# Nanobody mutations against a DUF4252 protein

A lone arginine stands on a strand among the methionines and phenylalanines that line this binding site. The target is a DUF4252 domain-containing protein from Flavobacteriales, and the binder is a nanobody. All structures and binding outcomes here come from a predictive model, and none has been measured.

Target sequence: MNYNIKHYSNLVLSILVIAISLNSFAQTNAKTLTQIDSLANKMFVDMNNRDYDAILDMMHPKAFEMAPKDVLKNIFKSTFEGNDEFSVDIPKTIPDYKLSEVFESEDNLEYAFVSYDMSMKMTFHKQEFDEEAKQMMTTVMKAKGMDVSFLTNNTLSIVMKNRLTIILRDDFTEDKWVMLNYDPDSPLFYQIVPEGISETARVYRQNLMEKRSHTNN

Starting nanobody: QVQLVESGGGLVQPGGSLRLSCAASGFGSIFSSLNWVRQPPGKGLEWVSGINLMFGPKTYADSVEGRFTIIRDNDKKMVYLQMTSLKTEDTAVYYCARYDLGPFFVSPDHEGQGTQVTVSS

In silico complex, binder last:
């Protein structure tokens, strides 16, 4: 009797502690996910407005160990503003992005993923692509997760699939939410991002790609 | 590790020419660019020129446009900066660096060790 009462009492207390912890995590995650959703939306608005200063203010501070903000701003401008050789047109719509759950790691690190497809048009003012080049480019870029459609011989519609942005904060960022792109082909990405986050991002992206592969057919 | 190795710097008189070389292996995404960045004496880094590695469009800072040309050789995995009409203001350590620019964020890839260019009489 006493053992059975103590056993059920300990079990009931254990269930209550688990339930209280789950409710606390659920409320914290909901508030945190609301903050992250607002930041994800702002990310796309800032790019649509070409507000490079706002974009740079959200970047992970370790990105600036490689180059100051002025250098990075000029690289952004050189990439997206175009010149007499090319033009870039990015739709002003907000993509149908998805948020992950909030993850927690060592050192009070909180992070989540924003996944999205990105579309753009590029026009090349001084070159055209023949049918062989169009077919080769379409095939190669699809293997890299990019759907290319030629609207004319010199204008491409490009969809970059399964983009992943990591939104994180920790003691290093002084609890400020910051962003960086998941880039598995960059050796420096793995130097900036802890291995636990990079593995979680890899699995998360792989699951998105597998789900979409089955859905598209 | 990304291997970006600069060479071709030296001492040259105003009005002279130099060609900097960057050995680059591995290319990133559609937004990957190879860039020349320089650090003048006692100043911070400044961007000079960039080339998109997928499509080839070239860009230049206003201060070098018309004098410098960025050139890509995919077969040799090399990028060059052809500098002409050099000025004393072009004196700097020159670095090549690969940046993968997402539409919303940049992820720096690597900076090389740099090569010194000195333009003086």
């Amino acid at each position: 009797m006493n053992y059975n009462i103590k056993h059920y009492s300990n079990l009931v207390l254990s269930i209550l502690v688990i339930a209280i912890s789950l409710n606390s995590f659920a409320q914290t995650n909901a508030k945190t996910l609301t903050q992250i959703d607002s930041l994800a939306n702002k990310m796309f608005v800032d790019m649509n407005n070409r507000d490079y200063d706002a974009i740079l203010d959200m970047m992970h501070p370790k990105a600036f160990e490689m180059a100051p903000k002025d250098v990075l701003k000029n690289i952004f401008k050189s990439t997206f503003e175009g010149n007499d050789e090319f033009s870039v047109d990015i739709p002003k719509t907000i993509p149908d992005y998805k948020l992950s759950e909030v993850f927690e790691s060592e050192d009070n690190l909180e992070y989540a993923f924003v996944s999205y497809d990105m579309s753009m048009k590029m026009t090349f003012h001084k070159q055209e692509f023949d049918e062989e080049a169009k077919q080769m480019m379409t095939t190669v870029m699809k293997a890299k997760g990019m759907d290319v459609s030629f609207l004319t011989n010199n204008t491409l519609s490009i969809v970059m699939k399964n983009r992943l942005t990591i939104i994180l904060r920790d003691d290093f960022t002084e609890d400020k939410w910051v962003m960086l792109n998941y880039d598995p082909d960059s050796p420096l990405f793995y130097q900036i991002v802890p291995e636990g986050i990079s593995e979680t991002a890899r699995v998360y992206r792989q699951n998105l790609m597998e789900k979409r592969s089955h859905t598209n057919n | 590790q990304v291997q970006l190795v600069e060479s071709g710097g030296g001492l040259v008189q105003p009005g002279g020419s130099l060609r900097l070389s960057c050995a680059a292996s591995g290319f990133g995404s559609i937004f990957s660019s190879l860039n020349w960045v320089r650090q003048p004496p006692g100043k911070g880094l400044e961007w000079v020129s960039g080339i998109n590695l997928m499509f080839g469009p070239k860009t230049y800072a206003d201060s070098v446009e018309g004098r410098f040309t960025i050139i890509r050789d995919n077969d040799k995995k090399m990028v060059y900066l052809q500098m002409t009409s050099l000025k004393t203001e072009d004196t700097a350590v020159y670095y090549c660096a690969r940046y993968d620019l997402g539409p919303f964020f940049v992820s720096p890839d690597h900076e090389g060790q740099g090569t010194q260019v000195t333009v003086s009489s």

Numbering runs sequentially along each chain, without an antibody scheme. Each design is built from, and compared with, the best one so far, called the reference.

1. Histidine goes in place of Arg98, which sits at the base of the binder's CDR3 without a lasting target contact. When introduced, it is predicted to impair binding. The histidine makes no lasting contact either, so the interface does not explain the loss.

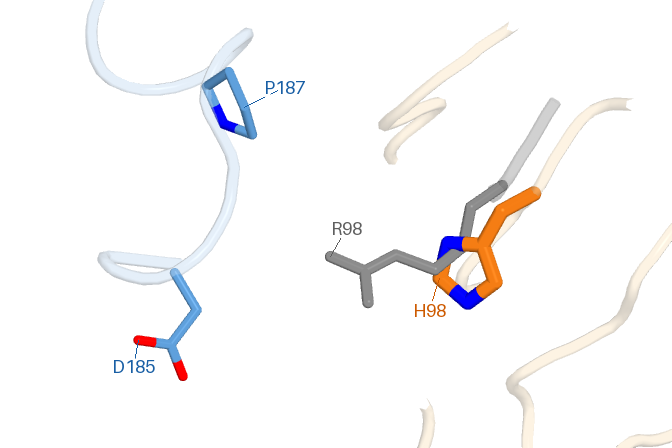
Histidine in place of Arg98 near target Asp185 and Pro187, with the old side chain gray, the new one orange and target residues blue. Only one of the repeated predictions is pictured each time, with dashes for its possible hydrogen bonds; the description keeps to bonds found in a majority of the models.

2. Glutamate goes in place of Thr59, which follows CDR2 and rests against target Ser78. The short version: likely much worse binding. The model cannot place this nanobody reliably, so its contacts are unknown. A charge may be hard to accommodate against this target helix.

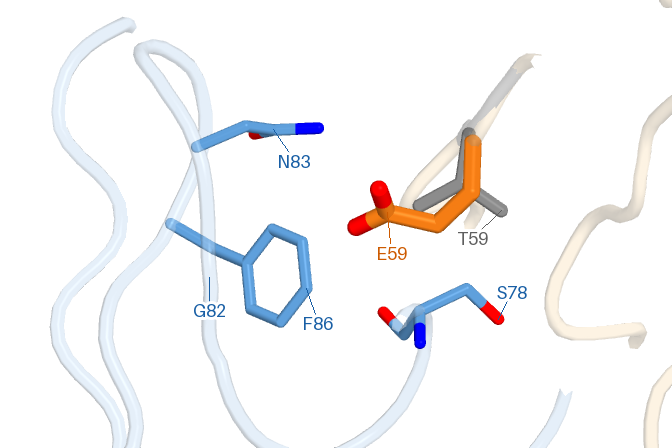
Glutamate in place of Thr59, overlaid on the reference pose, with target Ser78, Asn83 and Phe86.

3. Glycine goes in place of Phe104, a CDR3 ring nestled among target Met43, Phe44, Met47, Tyr116 and Met118. If the binder takes this on, its engagement will likely be preserved. The ring's packing disappears, but the glycine forms a main-chain hydrogen bond with target Asn181, and binder Asp109 reaches target Pro187. These gains may offset the loss. The starting nanobody remains the reference.

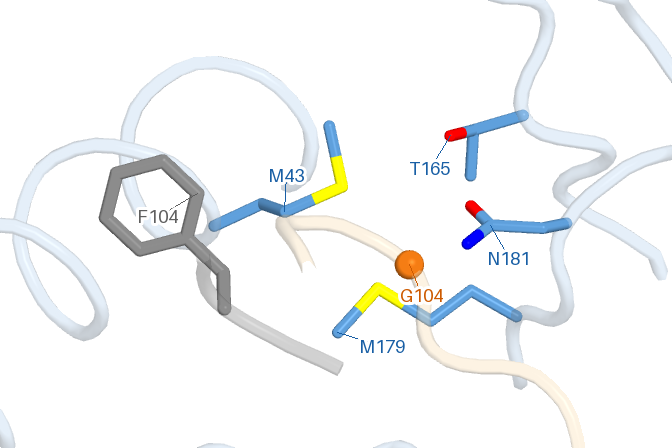
Glycine in place of Phe104, the old binder overlaid on the new pose, with target Met43, Met179 and Asn181.

4. Phenylalanine goes in place of CDR3's Val106, which lies against target Leu72 and Phe76. With it, predicted binding comes out weaker than for the reference. The ring keeps Leu72 and reaches target Met59 and Ala63 but gives up Phe76, suggesting that the compact valine fits better.

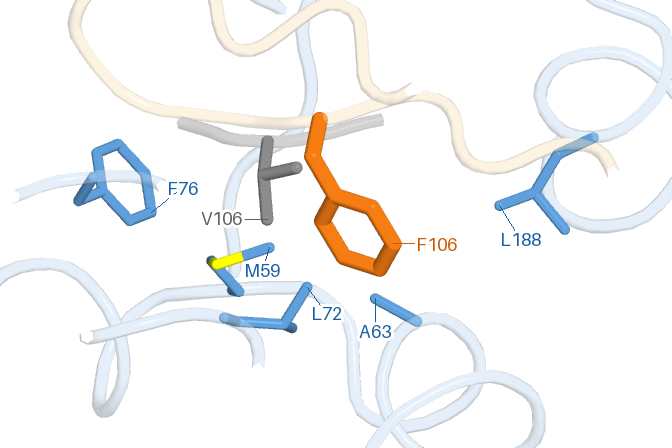
Phenylalanine in place of Val106, with target Met59, Ala63, Leu72 and Phe76.

5. Threonine goes in place of Ser33, at the end of CDR1, where the serine grazes target Ile75. From what the model says, this likely enhances binding, and the design becomes the reference. Threonine brushes target Ile75 and Thr79, while CDR3 sheds some packing. The added methyl may fill a small gap, though such light contacts hardly explain the gain.

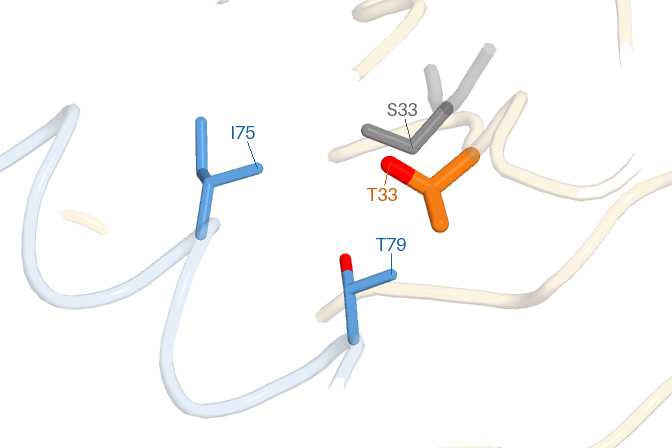
Threonine in place of Ser33, with target Ile75 and Thr79.

6. Aspartate goes in place of CDR3's Gly102, which only skims target Phe76, Phe80, Arg163 and Asn181. The mutation leaves the modelled hold tighter and is carried forward. Aspartate lies against Arg163, forms a salt bridge with it and hydrogen-bonds to Asn181. Supplying partners for these polar groups in greasy surroundings probably accounts for the gain.

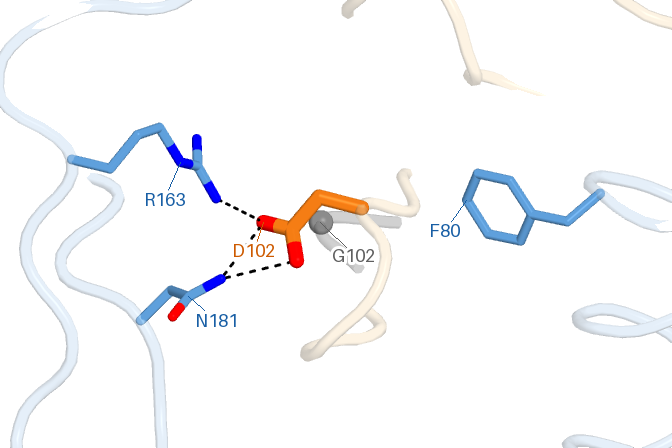
Aspartate in place of Gly102, with target Phe80, Arg163 and Asn181.

7. Glutamate goes in place of that Asp102, the partner of target Arg163 and Asn181. When introduced, it has no appreciable effect on predicted binding, so aspartate stays. Both the salt bridge and the hydrogen bond survive, suggesting that the carboxylate matters more than the exact side-chain length.

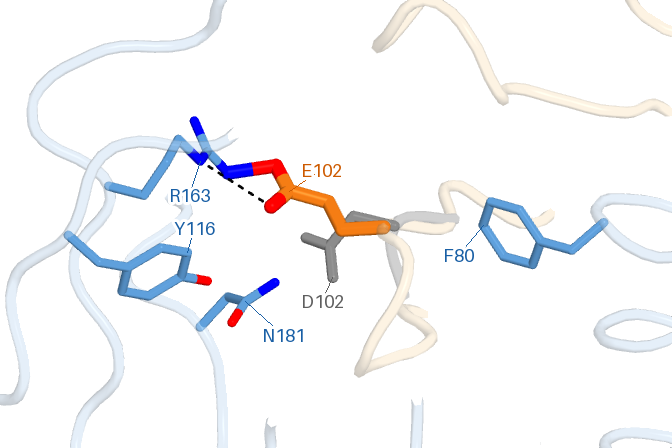
Glutamate in place of Asp102, with target Tyr116, Arg163 and Asn181.

8. Tyrosine goes in place of Asn52, a CDR2 residue with no persistent target contact. In short: likely worse binding. Tyrosine hydrogen-bonds to target Thr79 and lies against it and Phe86, but the binder's framework residues Asn35, Val37 and Trp47 lose target Ile75, Val71 and Ser78, respectively. The ring may lever the framework off that helix.

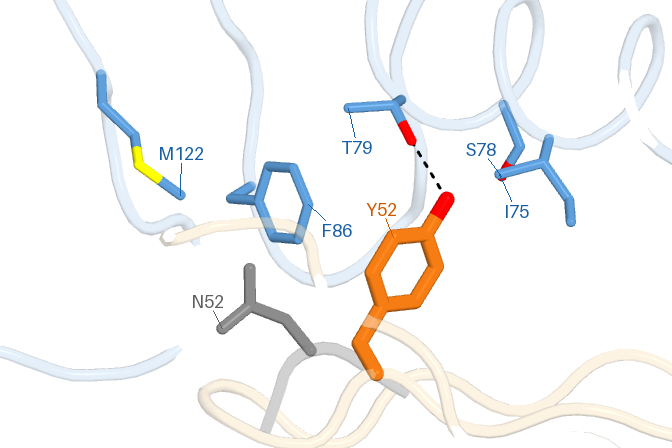
Tyrosine in place of Asn52, with target Ile75, Ser78, Thr79 and Phe86.

9. Isoleucine goes in place of Phe104, in the pocket of target Met43, Phe44, Met47, Tyr116 and Met118. If the binder adopts it, engagement will likely be preserved, and the reference stands. Isoleucine keeps the methionines and loses the aromatic neighbors, so aliphatic packing seems sufficient.

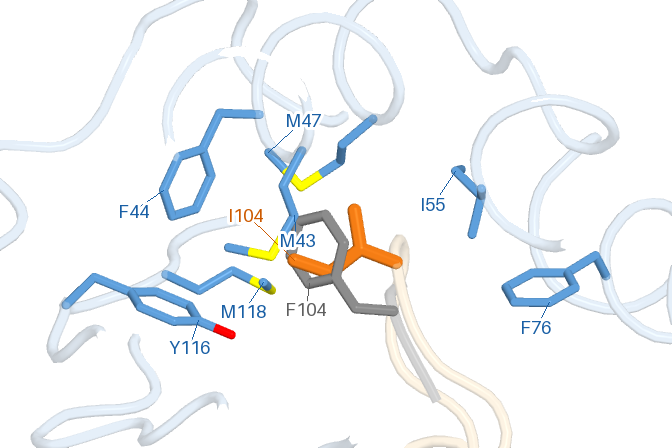
Isoleucine in place of Phe104, with target Met43, Phe44, Met47, Tyr116 and Met118.

10. Valine goes in place of CDR1's Ser29, which lightly brushes target Met146. With it, computed binding comes out far weaker than for the reference. Valine finds no stable partner, binder Phe55 loses target Phe129 and its backbone hydrogen bond to Gln127, and binder Val37 loses target Val71. Perhaps the branched side chain reshapes CDR1 and shifts the whole nanobody.

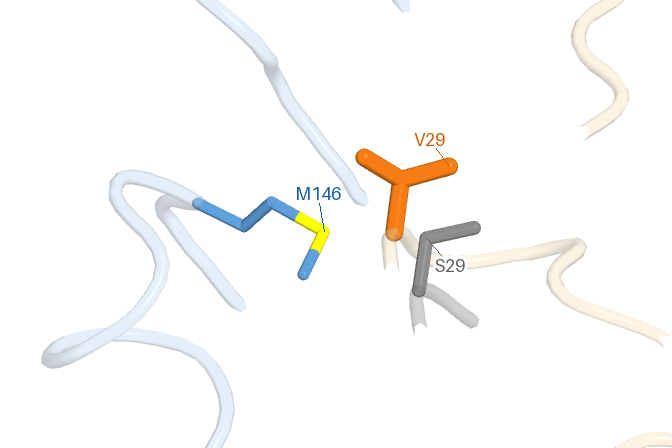
Valine in place of Ser29, with target Met146.

11. Tyrosine goes in place of Thr33, which just reaches target Ile75 and Thr79. By the model's account, this likely diminishes binding. The ring settles on Thr79, but binder Phe31 loses target Thr79 and Met122, and binder Val37 again parts from target Val71. There seems to be room here for a methyl, whereas a ring displaces its neighbors.

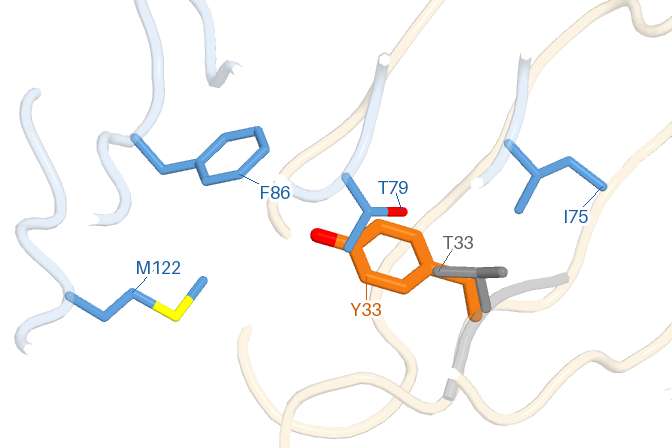
Tyrosine in place of Thr33, with target Ile75, Thr79 and Met122.

12. Glycine again goes in place of Phe104, removing the ring from the pocket around target Met43 and Tyr116, now in a binder carrying Thr33 and Asp102. This leaves the predicted hold looser. Glycine only skims target Met47, Ile55 and Phe76, and although binder Ser107 gains a hydrogen bond to target Asp183, the earlier main-chain bond to Asn181 is absent. With Asp102 engaging that asparagine, the compensation may no longer be available.

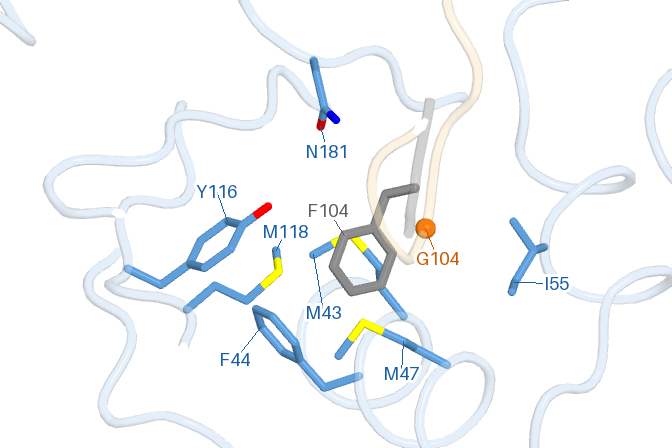
Glycine in place of Phe104, with target Met43, Met47, Ile55 and Asn181.

13. Tyrosine goes in place of Thr59, the neighbor of target Ser78. When introduced, it is expected to impair binding. Tyrosine adds target Thr79 and Phe86, but binder Ile30 loses target Met141, and binder Phe55 trades target Phe129 and Leu156 for that methionine. Together with the glutamate result, this suggests that longer side chains fit poorly here.

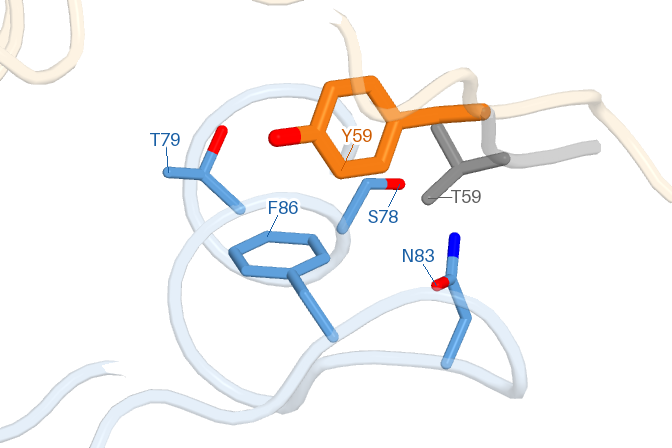
Tyrosine in place of Thr59, with target Ser78, Thr79 and Phe86.

14. Tyrosine goes in place of CDR1's Gly28, and arginine in place of CDR2's Phe55. The glycine grazes target Lys144, while the phenylalanine sits among target Met122, Phe124, Phe129, Met137 and Leu156, with a backbone hydrogen bond to Gln127. The short version for the pair: likely much worse binding. No trustworthy arrangement of the complex emerges. A charge in that oily pocket is the natural suspect, but neither mutation is tested alone.

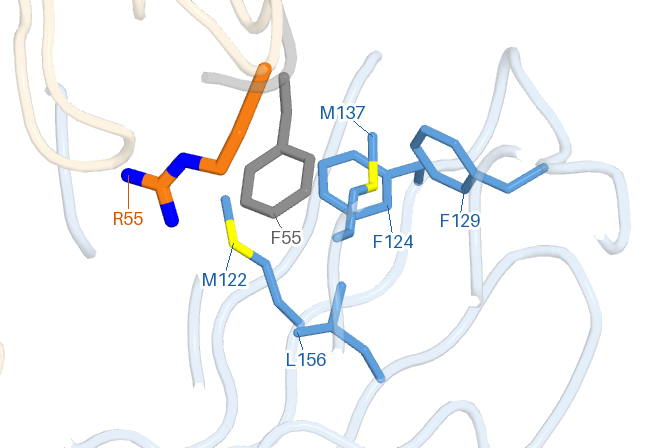
Arginine in place of Phe55, overlaid on the reference pose, with target Met122, Phe124, Phe129, Met137 and Leu156.

15. Methionine goes in place of Phe104, whose ring meets target Met43, Phe44, Met47, Tyr116 and Met118. If the binder takes it on, engagement will likely be unchanged, so phenylalanine stays. Methionine retains all these partners except Met118. As with isoleucine, hydrophobic bulk appears to be enough.

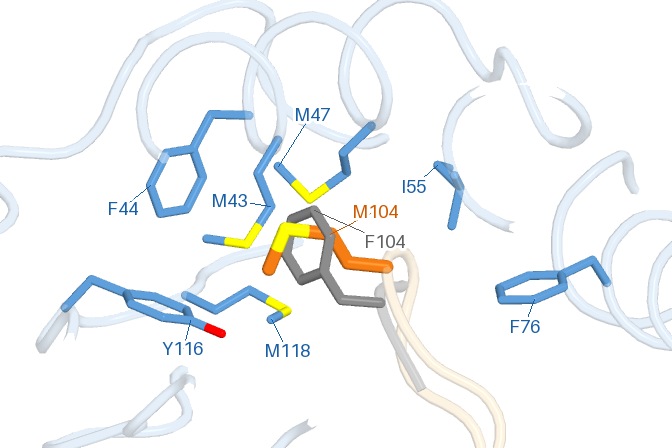
Methionine in place of Phe104, with target Met43, Phe44, Met47 and Tyr116.

16. In CDR3, valine goes in place of Leu101 and phenylalanine in place of Pro103. The leucine touches target Ile75, Phe76, Thr79 and Phe80, and the proline touches target Met47, Phe80 and Met118. With both mutations, predicted binding comes out stronger, making this the reference. Valine gives up Ile75, while phenylalanine keeps the proline's partners and adds target Ile90, Met120 and Met160. Fuller occupation of this hydrophobic hollow is a plausible reason, but the credit belongs to the pair.

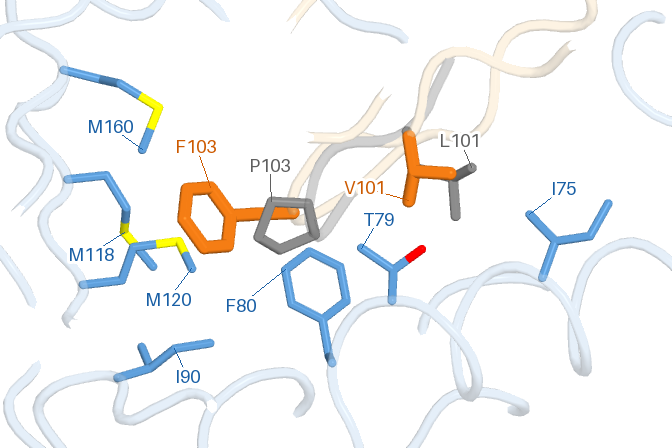
Valine in place of Leu101 and phenylalanine in place of Pro103, with target Phe80, Ile90, Met120 and Met160.

17. Arginine goes in place of Asp102, the partner of target Arg163 and Asn181, and valine in place of Phe103, which fills the hollow around target Phe80 and Met120. From what the model says, the pair likely diminishes binding. The new arginine forms a salt bridge with target Asp183 but sits near the positive Arg163. Valine keeps only target Met118 for packing and adds a backbone hydrogen bond to Asn181. Repulsion and lost packing may both contribute.

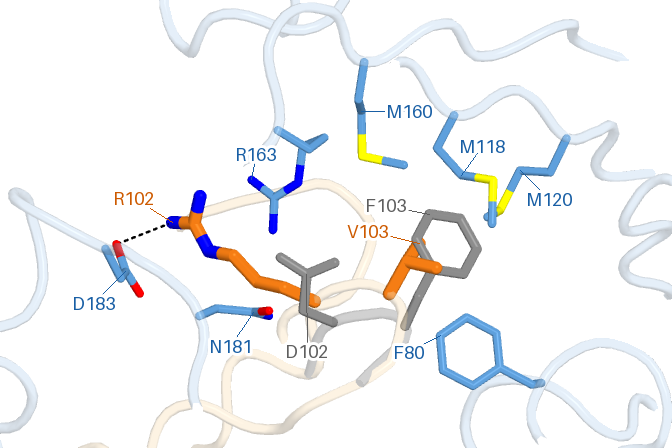
Arginine in place of Asp102 and valine in place of Phe103, with target Met118, Arg163, Asn181 and Asp183.

The best overall is design 16, predicted to bind far better than the starting nanobody, with a confidently modelled interface. It carries threonine in place of Ser33, valine in place of Leu101, aspartate in place of Gly102 and phenylalanine in place of Pro103.

Final nanobody: QVQLVESGGGLVQPGGSLRLSCAASGFGSIFSTLNWVRQPPGKGLEWVSGINLMFGPKTYADSVEGRFTIIRDNDKKMVYLQMTSLKTEDTAVYYCARYDVDFFFVSPDHEGQGTQVTVSS

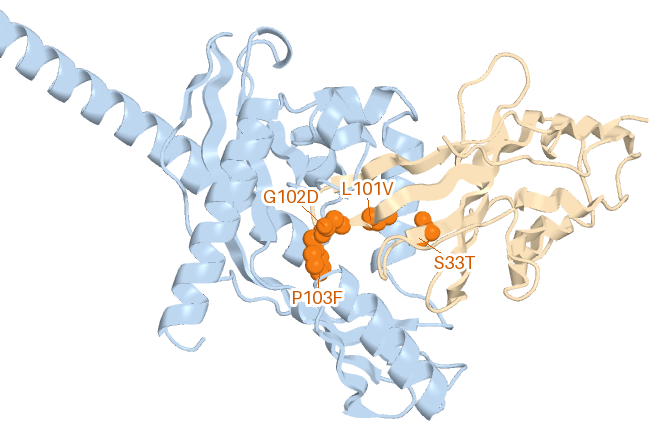
The final complex, with the target pale blue, the binder pale orange and the mutated side chains as orange spheres.

The predictions favor a broad hydrophobic binder surface with a well-placed acid, either aspartate or glutamate at 102, facing target Arg163 and Asn181. Around it, they favor Val101 paired with Phe103, a sizeable hydrophobic residue at 104 (phenylalanine, isoleucine or methionine) and a compact valine at 106. Binder Ile30, Phe31, Phe55 and Phe105 supply further packing, while Asn35, Val37 and Trp47 lie along the target helix bearing Val71 and Ile75.

The modelled interface also prefers Ser29, Thr33, Asn52, Thr59 and Arg98 in the binder over the alternatives tried. It argues against glutamate at 59, valine at 29 and, once the acid is present, glycine at 104. Arginine at 55 or 102 looks unfavorable too, although each appears only alongside another mutation. Tyrosine at 33, 52 or 59 is predicted to be a poor trade, gaining local contact while loosening the interface elsewhere.